How does a small protein hold on to a surface where greasy side chains lie among charges and loop backbone? Covering nonpolar surface pays, but stripping water from a polar group is costly unless it finds a new partner. This is the problem posed by our site on a DUF3299 domain-containing protein from Alphaproteobacteria.

Target: MKHMVAAALLLGPMLALPANAQLIGGGPKQSLKDVWKPAATPTGGTPWRLLESTTETQRVAAGVIYSKPVFPVAVKALAGKEIRVAGWMMPLDKAARQKRFVLLAYPPGCPFHFHAMPNQFIEVLAPAGVPLNERDPLVIAGTLQLTGQDESGIFYRLVNARKV

Starting minibinder, 65 residues: MELELSYKGHTMFVKRTGSNDYTYTYINPDGKVRTTEDVEEPTTPLDIFLRAMRMFRLFIYEEKQ

Folding the sequences together gives this model.
């Protein structure tokens, strides 16, 4: 079956889809009940329900949506503090230890809850690295920065972060 | 970096096609395809993720119009 997808290619002899996991971060398929809940709040940690309460303003330019966060008071109160958050690692490369990755509120490949919303992920900067793990939820501790007034699309960053 | 995003029957794939070349493929719920290519973009993997998210959100928004 020859596709323009090859030019597609996306699904053709070299592509995208159907074959085996051509995509990095392809975790096991989650059950539908699992896709309705974000990662559980670790003991003494910060719930995703709180982080997801941040809203946004939007503009459309250059074929995309840009957004700025509107942080509620309870989220602002966490800025600059050490917090713990559970989530799934989205690796940004294939290194055995990930020094910079995205922590997701919901498992990767969740068709109902991965809405591409900036309040559902955190950029993690972990100087010592965190072992690559695309399968299990992780608890990450670090200093919370509130970001995104420059329309970067990153509302949350954890710096000096590490796996708990 | 390779990536798959999904939301309510909408799908986006990101595929690396060269050293600094990436293809972003959006598929709507009816199977209609849109493709965007970044060529010679010296960007980080995080920038690719953010760009994919921004495109995906816009394409979904446009399908709802």
């Amino acid at each position: 079956m020859k596709h323009m997808v090859a030019a597609a290619l996306l699904l053709g002899p070299m592509l995208a889809l159907p074959a085996n996991a051509q995509l990095i971060g392809g975790g096991p398929k989650q059950s539908l009940k699992d896709v309705w809940k974000p990662a559980a709040t670790p003991t003494g940690g910060t719930p995703w329900r709180l982080l997801e309460s941040t809203t946004e303003t939007q503009r459309v330019a250059a074929g995309v949506i840009y957004s700025k966060p509107v942080f509620p008071v309870a989220v602002k109160a966490l800025a600059g503090k050490e917090i713990r958050v559970a989530g799934w690692m989205m690796p940004l490369d294939k290194a055995a230890r990930q020094k910079r990755f995205v922590l997701l509120a919901y498992p990767p490949g969740c068709p109902f809850h991965f809405h591409a919303m900036p309040n559902q992920f955190i950029e993690v900067l972990a100087p010592a690295g965190v072992p690559l793990n695309e399968r299990d939820p992780l608890v990450i501790a670090g200093t919370l920065q509130l970001t995104g007034q420059d329309e970067s699309g990153i509302f949350y960053r954890l710096v000096n972060a590490r796996k708990v | 970096m390779e990536l798959e995003l999904s939301y309510k029957g909408h799908t986006m794939f990101v595929k690396r096609t060269g050293s600094n070349d990436y293809t972003y493929t959006y598929i709507n719920p009816d199977g209609k395809v849109r493709t965007t290519e970044d060529v010679e973009e010296p960007t980080t993997p995080l920038d690719i993720f953010l760009r994919a998210m921004r495109m995906f959100r816009l394409f979904i928004y446009e399908e709802k119009q």

All structures and binding outcomes here are computed, not measured. Each variant changes the incumbent, meaning the best binder so far.

## Variant 1

Problem: Are L3I, K15L, L46V and R54P harmful or helpful to the complex?

Solution: Harmful, by prediction, and no reliable pose emerges. In the starting helix, L46 touches target L92 and I154, while R54 hydrogen-bonds to the backbone of target E151 and S152. Valine has less reach and proline disrupts helices, so either may contribute.

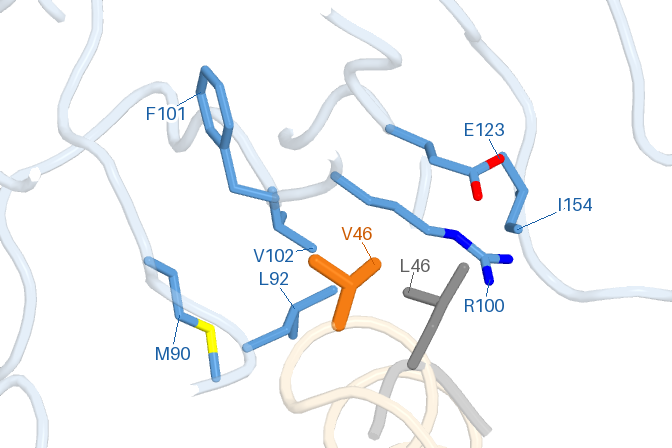
L46V overlaid on the earlier pose near target L92, R100 and I154, with the old side chain gray, the new orange and target residues blue. The close-ups each come from a single predicted structure, whose polar contacts are dashed; a bond that most other predictions lack is treated as absent in the text.

## Variant 2

Problem: Compared with the incumbent, do T11I, K15E, E40L and M53V improve binding?

Solution: No, predicted binding is on a par, so the incumbent stays. Helix residue M53 meets target F114, A116 and F121, whereas valine reaches only A116. The other changed positions make no lasting contact. Bulk at 53 seems dispensable.

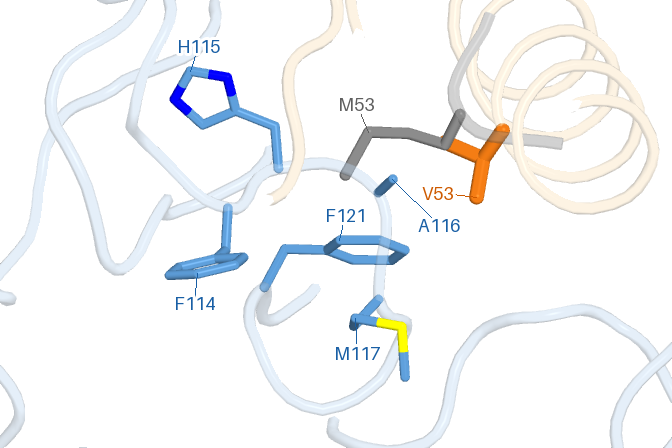
M53V beside target F114, A116 and F121.

## Variant 3

Problem: Would dropping R54K from the panel mean missing a better binder?

Solution: Yes, it is predicted to bind better and becomes the incumbent. Lysine preserves arginine's contacts with target V64, Y66, E151 and S152, and adds packing and a backbone-to-backbone hydrogen bond with target I65. Its smaller charged tip may let the helix settle more snugly.

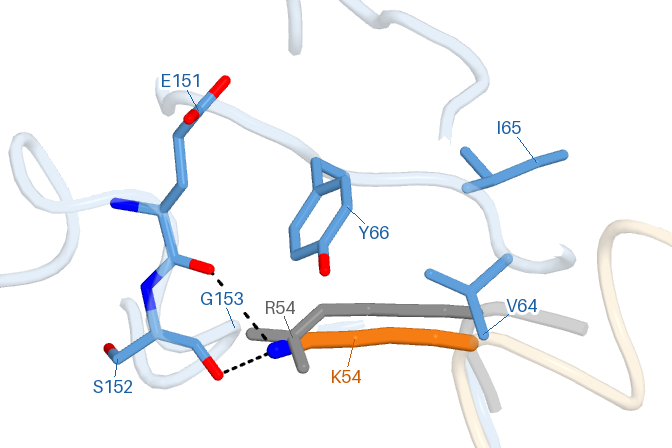
R54K among target V64, I65, Y66, E151 and S152.

## Variant 4

Problem: How do E4I, T35I, R51A and R57M affect recognition of the target?

Solution: Modelled recognition looks essentially the same, and nothing is adopted. Helix position 57 gives up its salt bridge to target E56 but gains packing against target M117 and P118. The new isoleucines touch target H113 and L10, and R51A removes a like charge near target K2. Gains and losses may cancel.

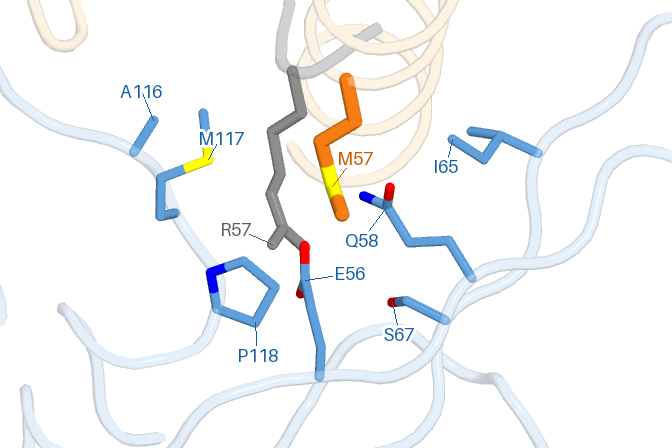
R57M near target E56, I65, M117 and P118.

## Variant 5

Problem: Claim: E4I, S19K, T35I and M53T make a better binder. Agree or disagree?

Solution: Agree, predicted binding improves, and all four carry forward. Threonine at 53 keeps target A116 but loses P118, F121 and G153, while the other changed residues have no stable partner. Binder Y7 gains target F112 as the pose moves, but the contacts do not clearly explain the improvement.

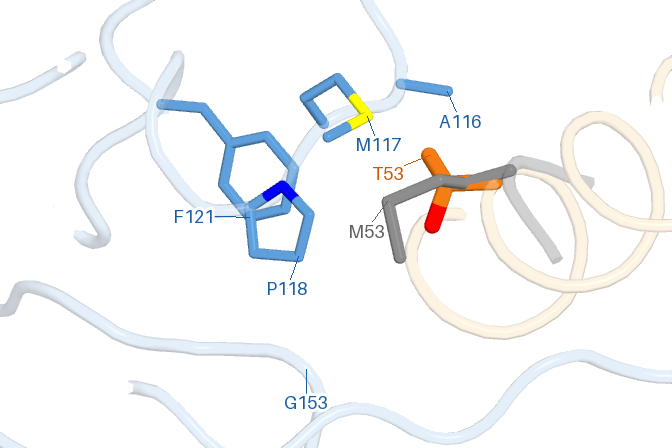
M53T beside target A116, P118 and F121.

## Variant 6

Problem: Does L3M help or harm the complex?

Solution: It harms predicted binding and is set aside. On the first strand, L3 only grazes target M90, whereas methionine reaches target F114. Binder I4 gains backbone hydrogen bonds to target F112 and F114, but binder Y7 loses its packing on that same loop. The exchange apparently costs more than it returns.

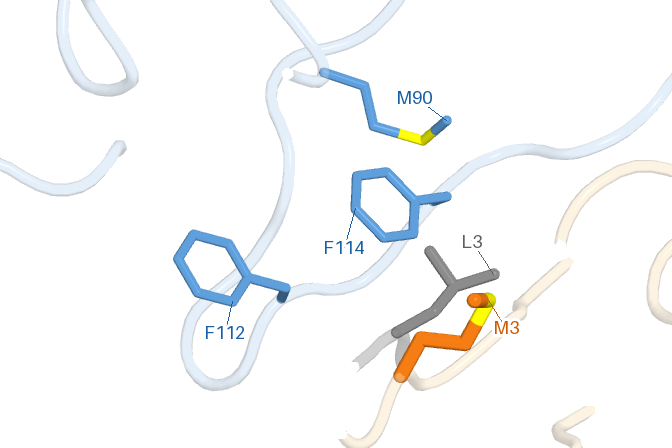
L3M near target M90, F112 and F114.

## Variant 7

Problem: Does the version with Y7F, D21G, L46F and L58K bind better than the incumbent?

Solution: No, predicted binding declines sharply. Binder L58 lies against target V60, G63, V64 and I65; lysine keeps only G63, plausibly because charge suits this nonpolar patch poorly. Binder F7 merely brushes target F114. Binder F46 touches more of the target than leucine does, so added contact is no guarantee.

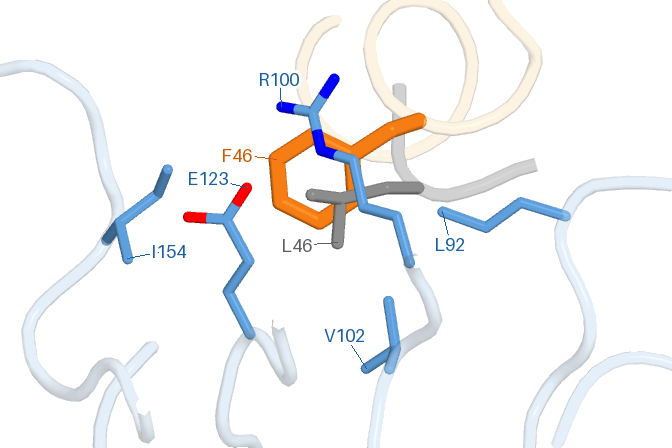
L46F among target L92, R100, V102, E123 and I154.

## Variant 8

Problem: If we leave out the variant with K8R, F13L, L46G and K54A, do we miss a better binder?

Solution: No, drop it; predicted binding falls steeply, with no dependable pose. Glycine removes the side chain that meets target L92 and E123, and alanine cuts back the lysine engaging target V64, I65 and S152. Trimming both helix positions is a likely cause.

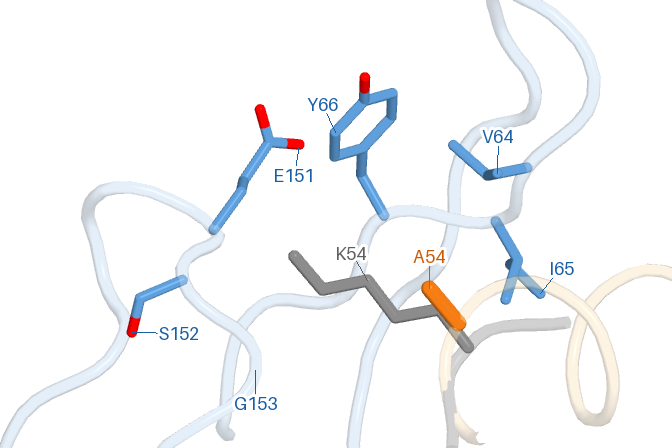
K54A near target V64, I65 and S152.

## Variant 9

Problem: What do Y7L, V39W, R57W and L58I do to recognition?

Solution: Predicted recognition suffers badly, and the binder's placement becomes uncertain. Tryptophan cannot reproduce binder R57's salt bridge to target E56, and isoleucine reshapes the side chain facing target V60 and I65. Losing binder Y7's ring beside target F112, H113 and F114 may also matter.

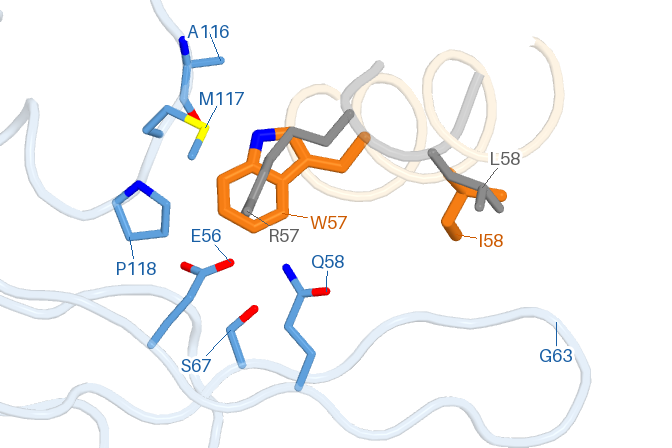
R57W and L58I near target E56, G63, S67 and M117.

## Variant 10

Problem: Claim: the variant with S6L, Y7R, E37H and R57V outbinds the incumbent. Agree or disagree?

Solution: Disagree; it is predicted to bind far worse and has no trustworthy pose. Valine is a poor helix former and cannot replace binder R57's polar links to target E56 and S67. Y7R puts a charge where a ring meets the target's aromatic loop. Either could be responsible.

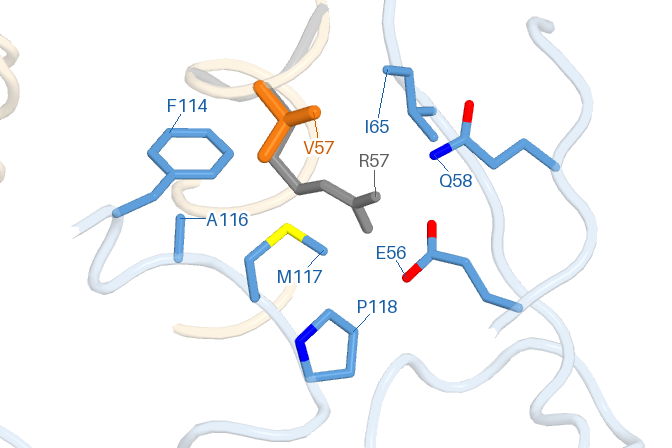
R57V overlaid on the earlier pose near target E56, I65 and M117.

## Variant 11

Problem: Are S6H, G31W, L46F and K54L helpful or harmful to the complex?

Solution: Very harmful, by prediction, leaving no convincing arrangement to inspect. Leucine lacks the amino group that binder K54 can offer to the backbone of target S152, and phenylalanine may fit awkwardly beside target L92, though these effects cannot be separated.

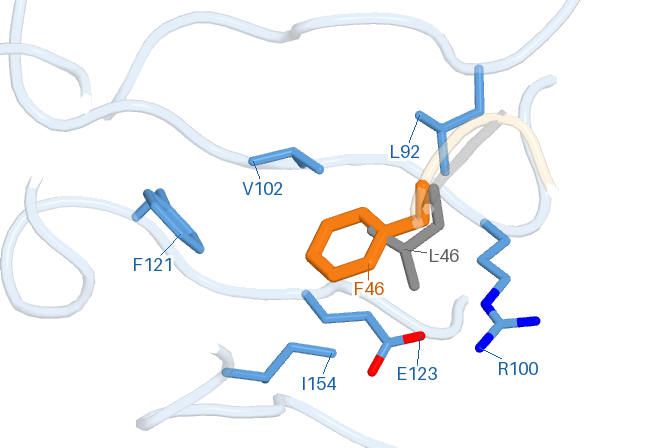
L46F overlaid on the earlier pose near target L92, V102 and E123.

## Variant 12

Problem: Against the incumbent, is binding improved by L3E, I4W, K8F and T36Y?

Solution: No, computed binding declines. Binder E3 brings a charge against nonpolar target M90, and binder W4 scarcely reaches target H115. Loop position 8 trades a backbone hydrogen bond with target P111 for packing on target F112, which binder Y7 loses. The added rings seem to offer too little compensation.

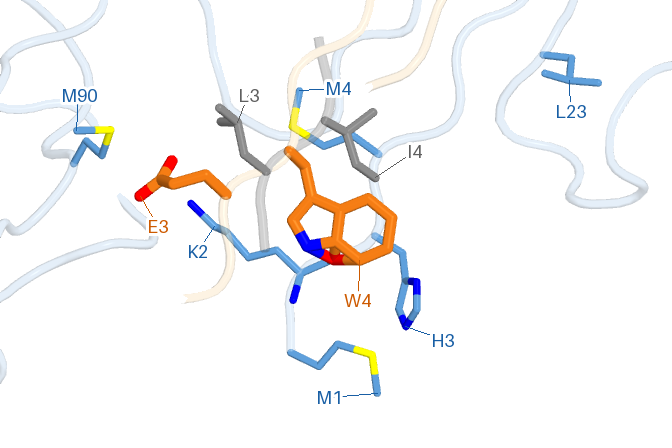
I4W and L3E with target residues including L23 and M90.

## Variant 13

Problem: Would discarding the variant with L46D, F49V, F56N and F59Y cost us a better binder?

Solution: No, discard it; expected binding is much weaker and the pose is unresolved. In the incumbent's helix, L46 covers target L92, F49 covers target M90, V102 and F121, and F56 covers target F114. Smaller or polar replacements probably dismantle this hydrophobic face.

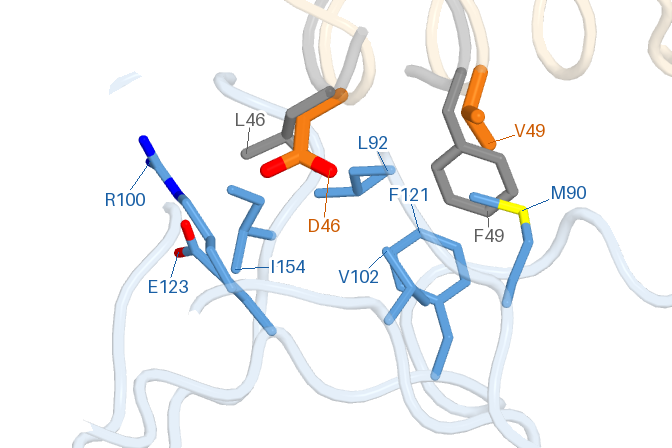
L46D and F49V overlaid on the earlier pose near target M90, L92 and F121.

## Variant 14

Problem: How does recognition respond to E2K, E40A, P45K and R57E?

Solution: Predicted recognition improves, giving a new incumbent. Binder K45 keeps target L92 and adds a hydrogen bond to the backbone of target P91. Binder E57 hydrogen-bonds to target Q58, although the salt bridge with target E56 gives way to like charges.

On the first strand, K2 packs against target F112, I4 bonds to that residue's backbone, and Y7 moves over to target M117 and Q120. Together the gains may outweigh the repulsion, but no single change earns the credit.

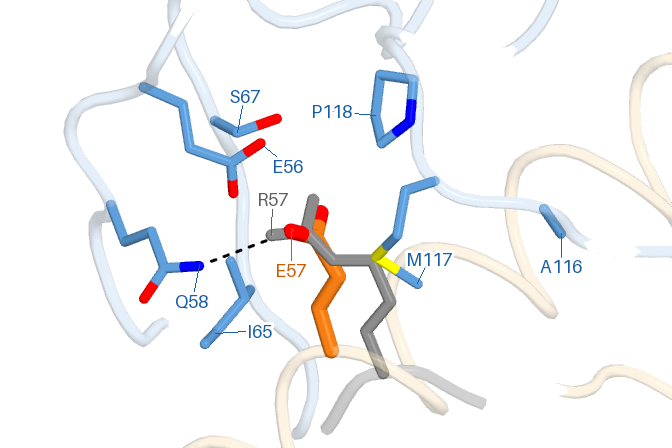
R57E near target E56, Q58, I65 and M117.

## Variant 15

Problem: Claim: Y7M, K8H, K54L and L58F improve on the incumbent. Agree or disagree?

Solution: Disagree; modelled binding is worse. Leucine at 54 loses the hydrogen bonds to target I65 and S152 and touches only target G153. Binder F58 retains target V60 and I65 but loses G63 and V64. A looser grip on these loops could explain the decline.

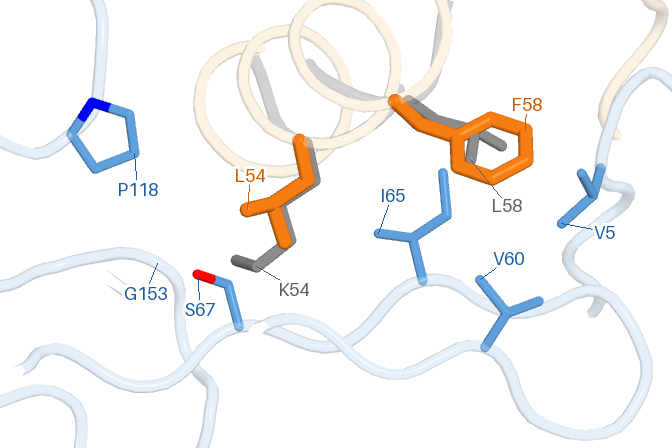
K54L and L58F near target V60, I65 and G153, with the old binder overlaid on the new pose.

## Variant 16

Problem: Do L3V, I4M, Y7T and E57M harm or help the complex?

Solution: They harm predicted binding greatly. The first strand keeps its backbone bonds at position 4, but binder M57 cannot keep the hydrogen bond to target Q58, and binder K54 loses its backbone bond to target I65. Since variant 4 tolerates methionine at 57, context or the accompanying changes probably matter.

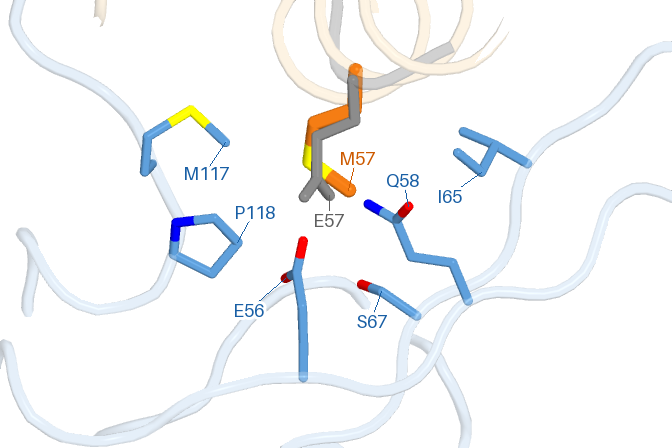
E57M near target Q58, I65, M117 and P118.

## Variant 17

Problem: Compared with the incumbent, does the version with L3M, S6D, D38R and V39E bind better?

Solution: Yes, predicted binding improves, and all four are kept. Binder D6 retains serine's hydrogen bonds and adds packing against target H113 and H115, plausible partners for a carboxylate. Binder R38 reaches the backbone of target G63, while binder E39 has no lasting contact. L3M, unfavorable alone in variant 6, here preserves an existing contact with target F114 and may simply be a passenger.

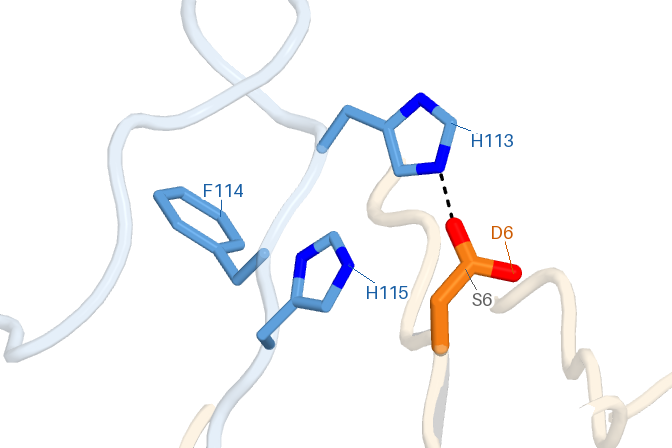
S6D beside target H113, F114 and H115.

## Variant 18

Problem: Would we miss a better binder by omitting the variant with M3Y, L46R, L50N and L58M?

Solution: No, omit it; predicted binding drops heavily, and no credible pose remains. Arginine brings charge to the position facing target L92, and asparagine replaces a leucine resting on target F121 and I154. Both probably spoil the helix's nonpolar face.

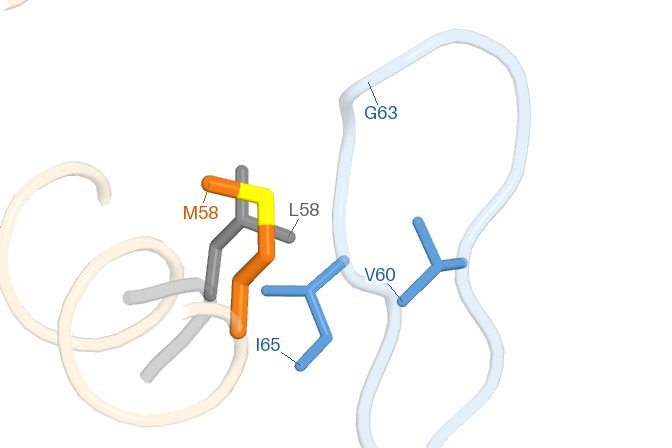
L58M overlaid on the earlier pose near target V60, G63 and I65.

## What the target wants

Variant 17 is the overall best, with a confidently modelled interface and far better predicted binding than the start.

Final sequence: MKMILDYKGHTMFVKRTGKNDYTYTYINPDGKVRITEREAEPTTKLDIFLRATKMFELFIYEEKQ

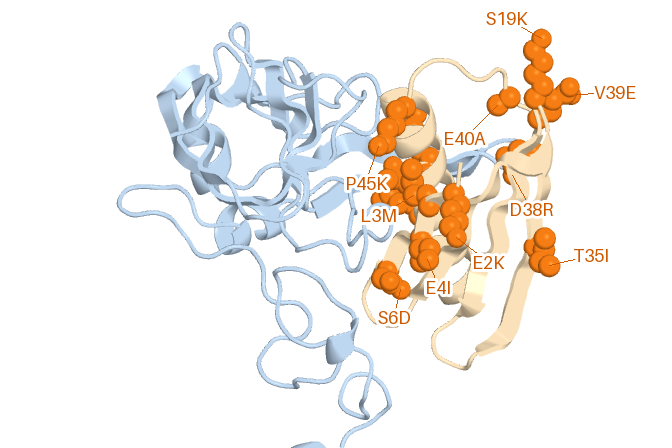
The final complex, with the target pale blue, the binder pale orange and side chains that differ from the start as orange spheres.

The predictions favor a helix with a hydrophobic face: leucine at 46 for target L92, phenylalanine at 49 for target M90 and F121, leucine at 50 for target F121 and I154, and leucine at 58 for target V60 and I65. Position 53 can be small.

Around that face, they favor polar side chains that reach target backbone. Lysine at 54 is the only improvement isolated by a single change; binder K45 and R38 arrive in groups. So does binder E57, which finally hydrogen-bonds to target Q58 and S67, suggesting that a salt bridge to target E56 is optional.

The favored first strand pairs its backbone with target F112 and F114 through I4 and D6, sets D6 beside the target's histidines, and rests Y7 on target M117. Backbone pairing alone is not enough, as variant 6 suggests.

The predictions argue against charge, polarity or shrinkage on the hydrophobic face, and against proline or other nonpolar residues at 54. Every variant replacing binder Y7, L46 or L58 also fares worse, although always alongside other changes, so even conservative swaps there deserve caution.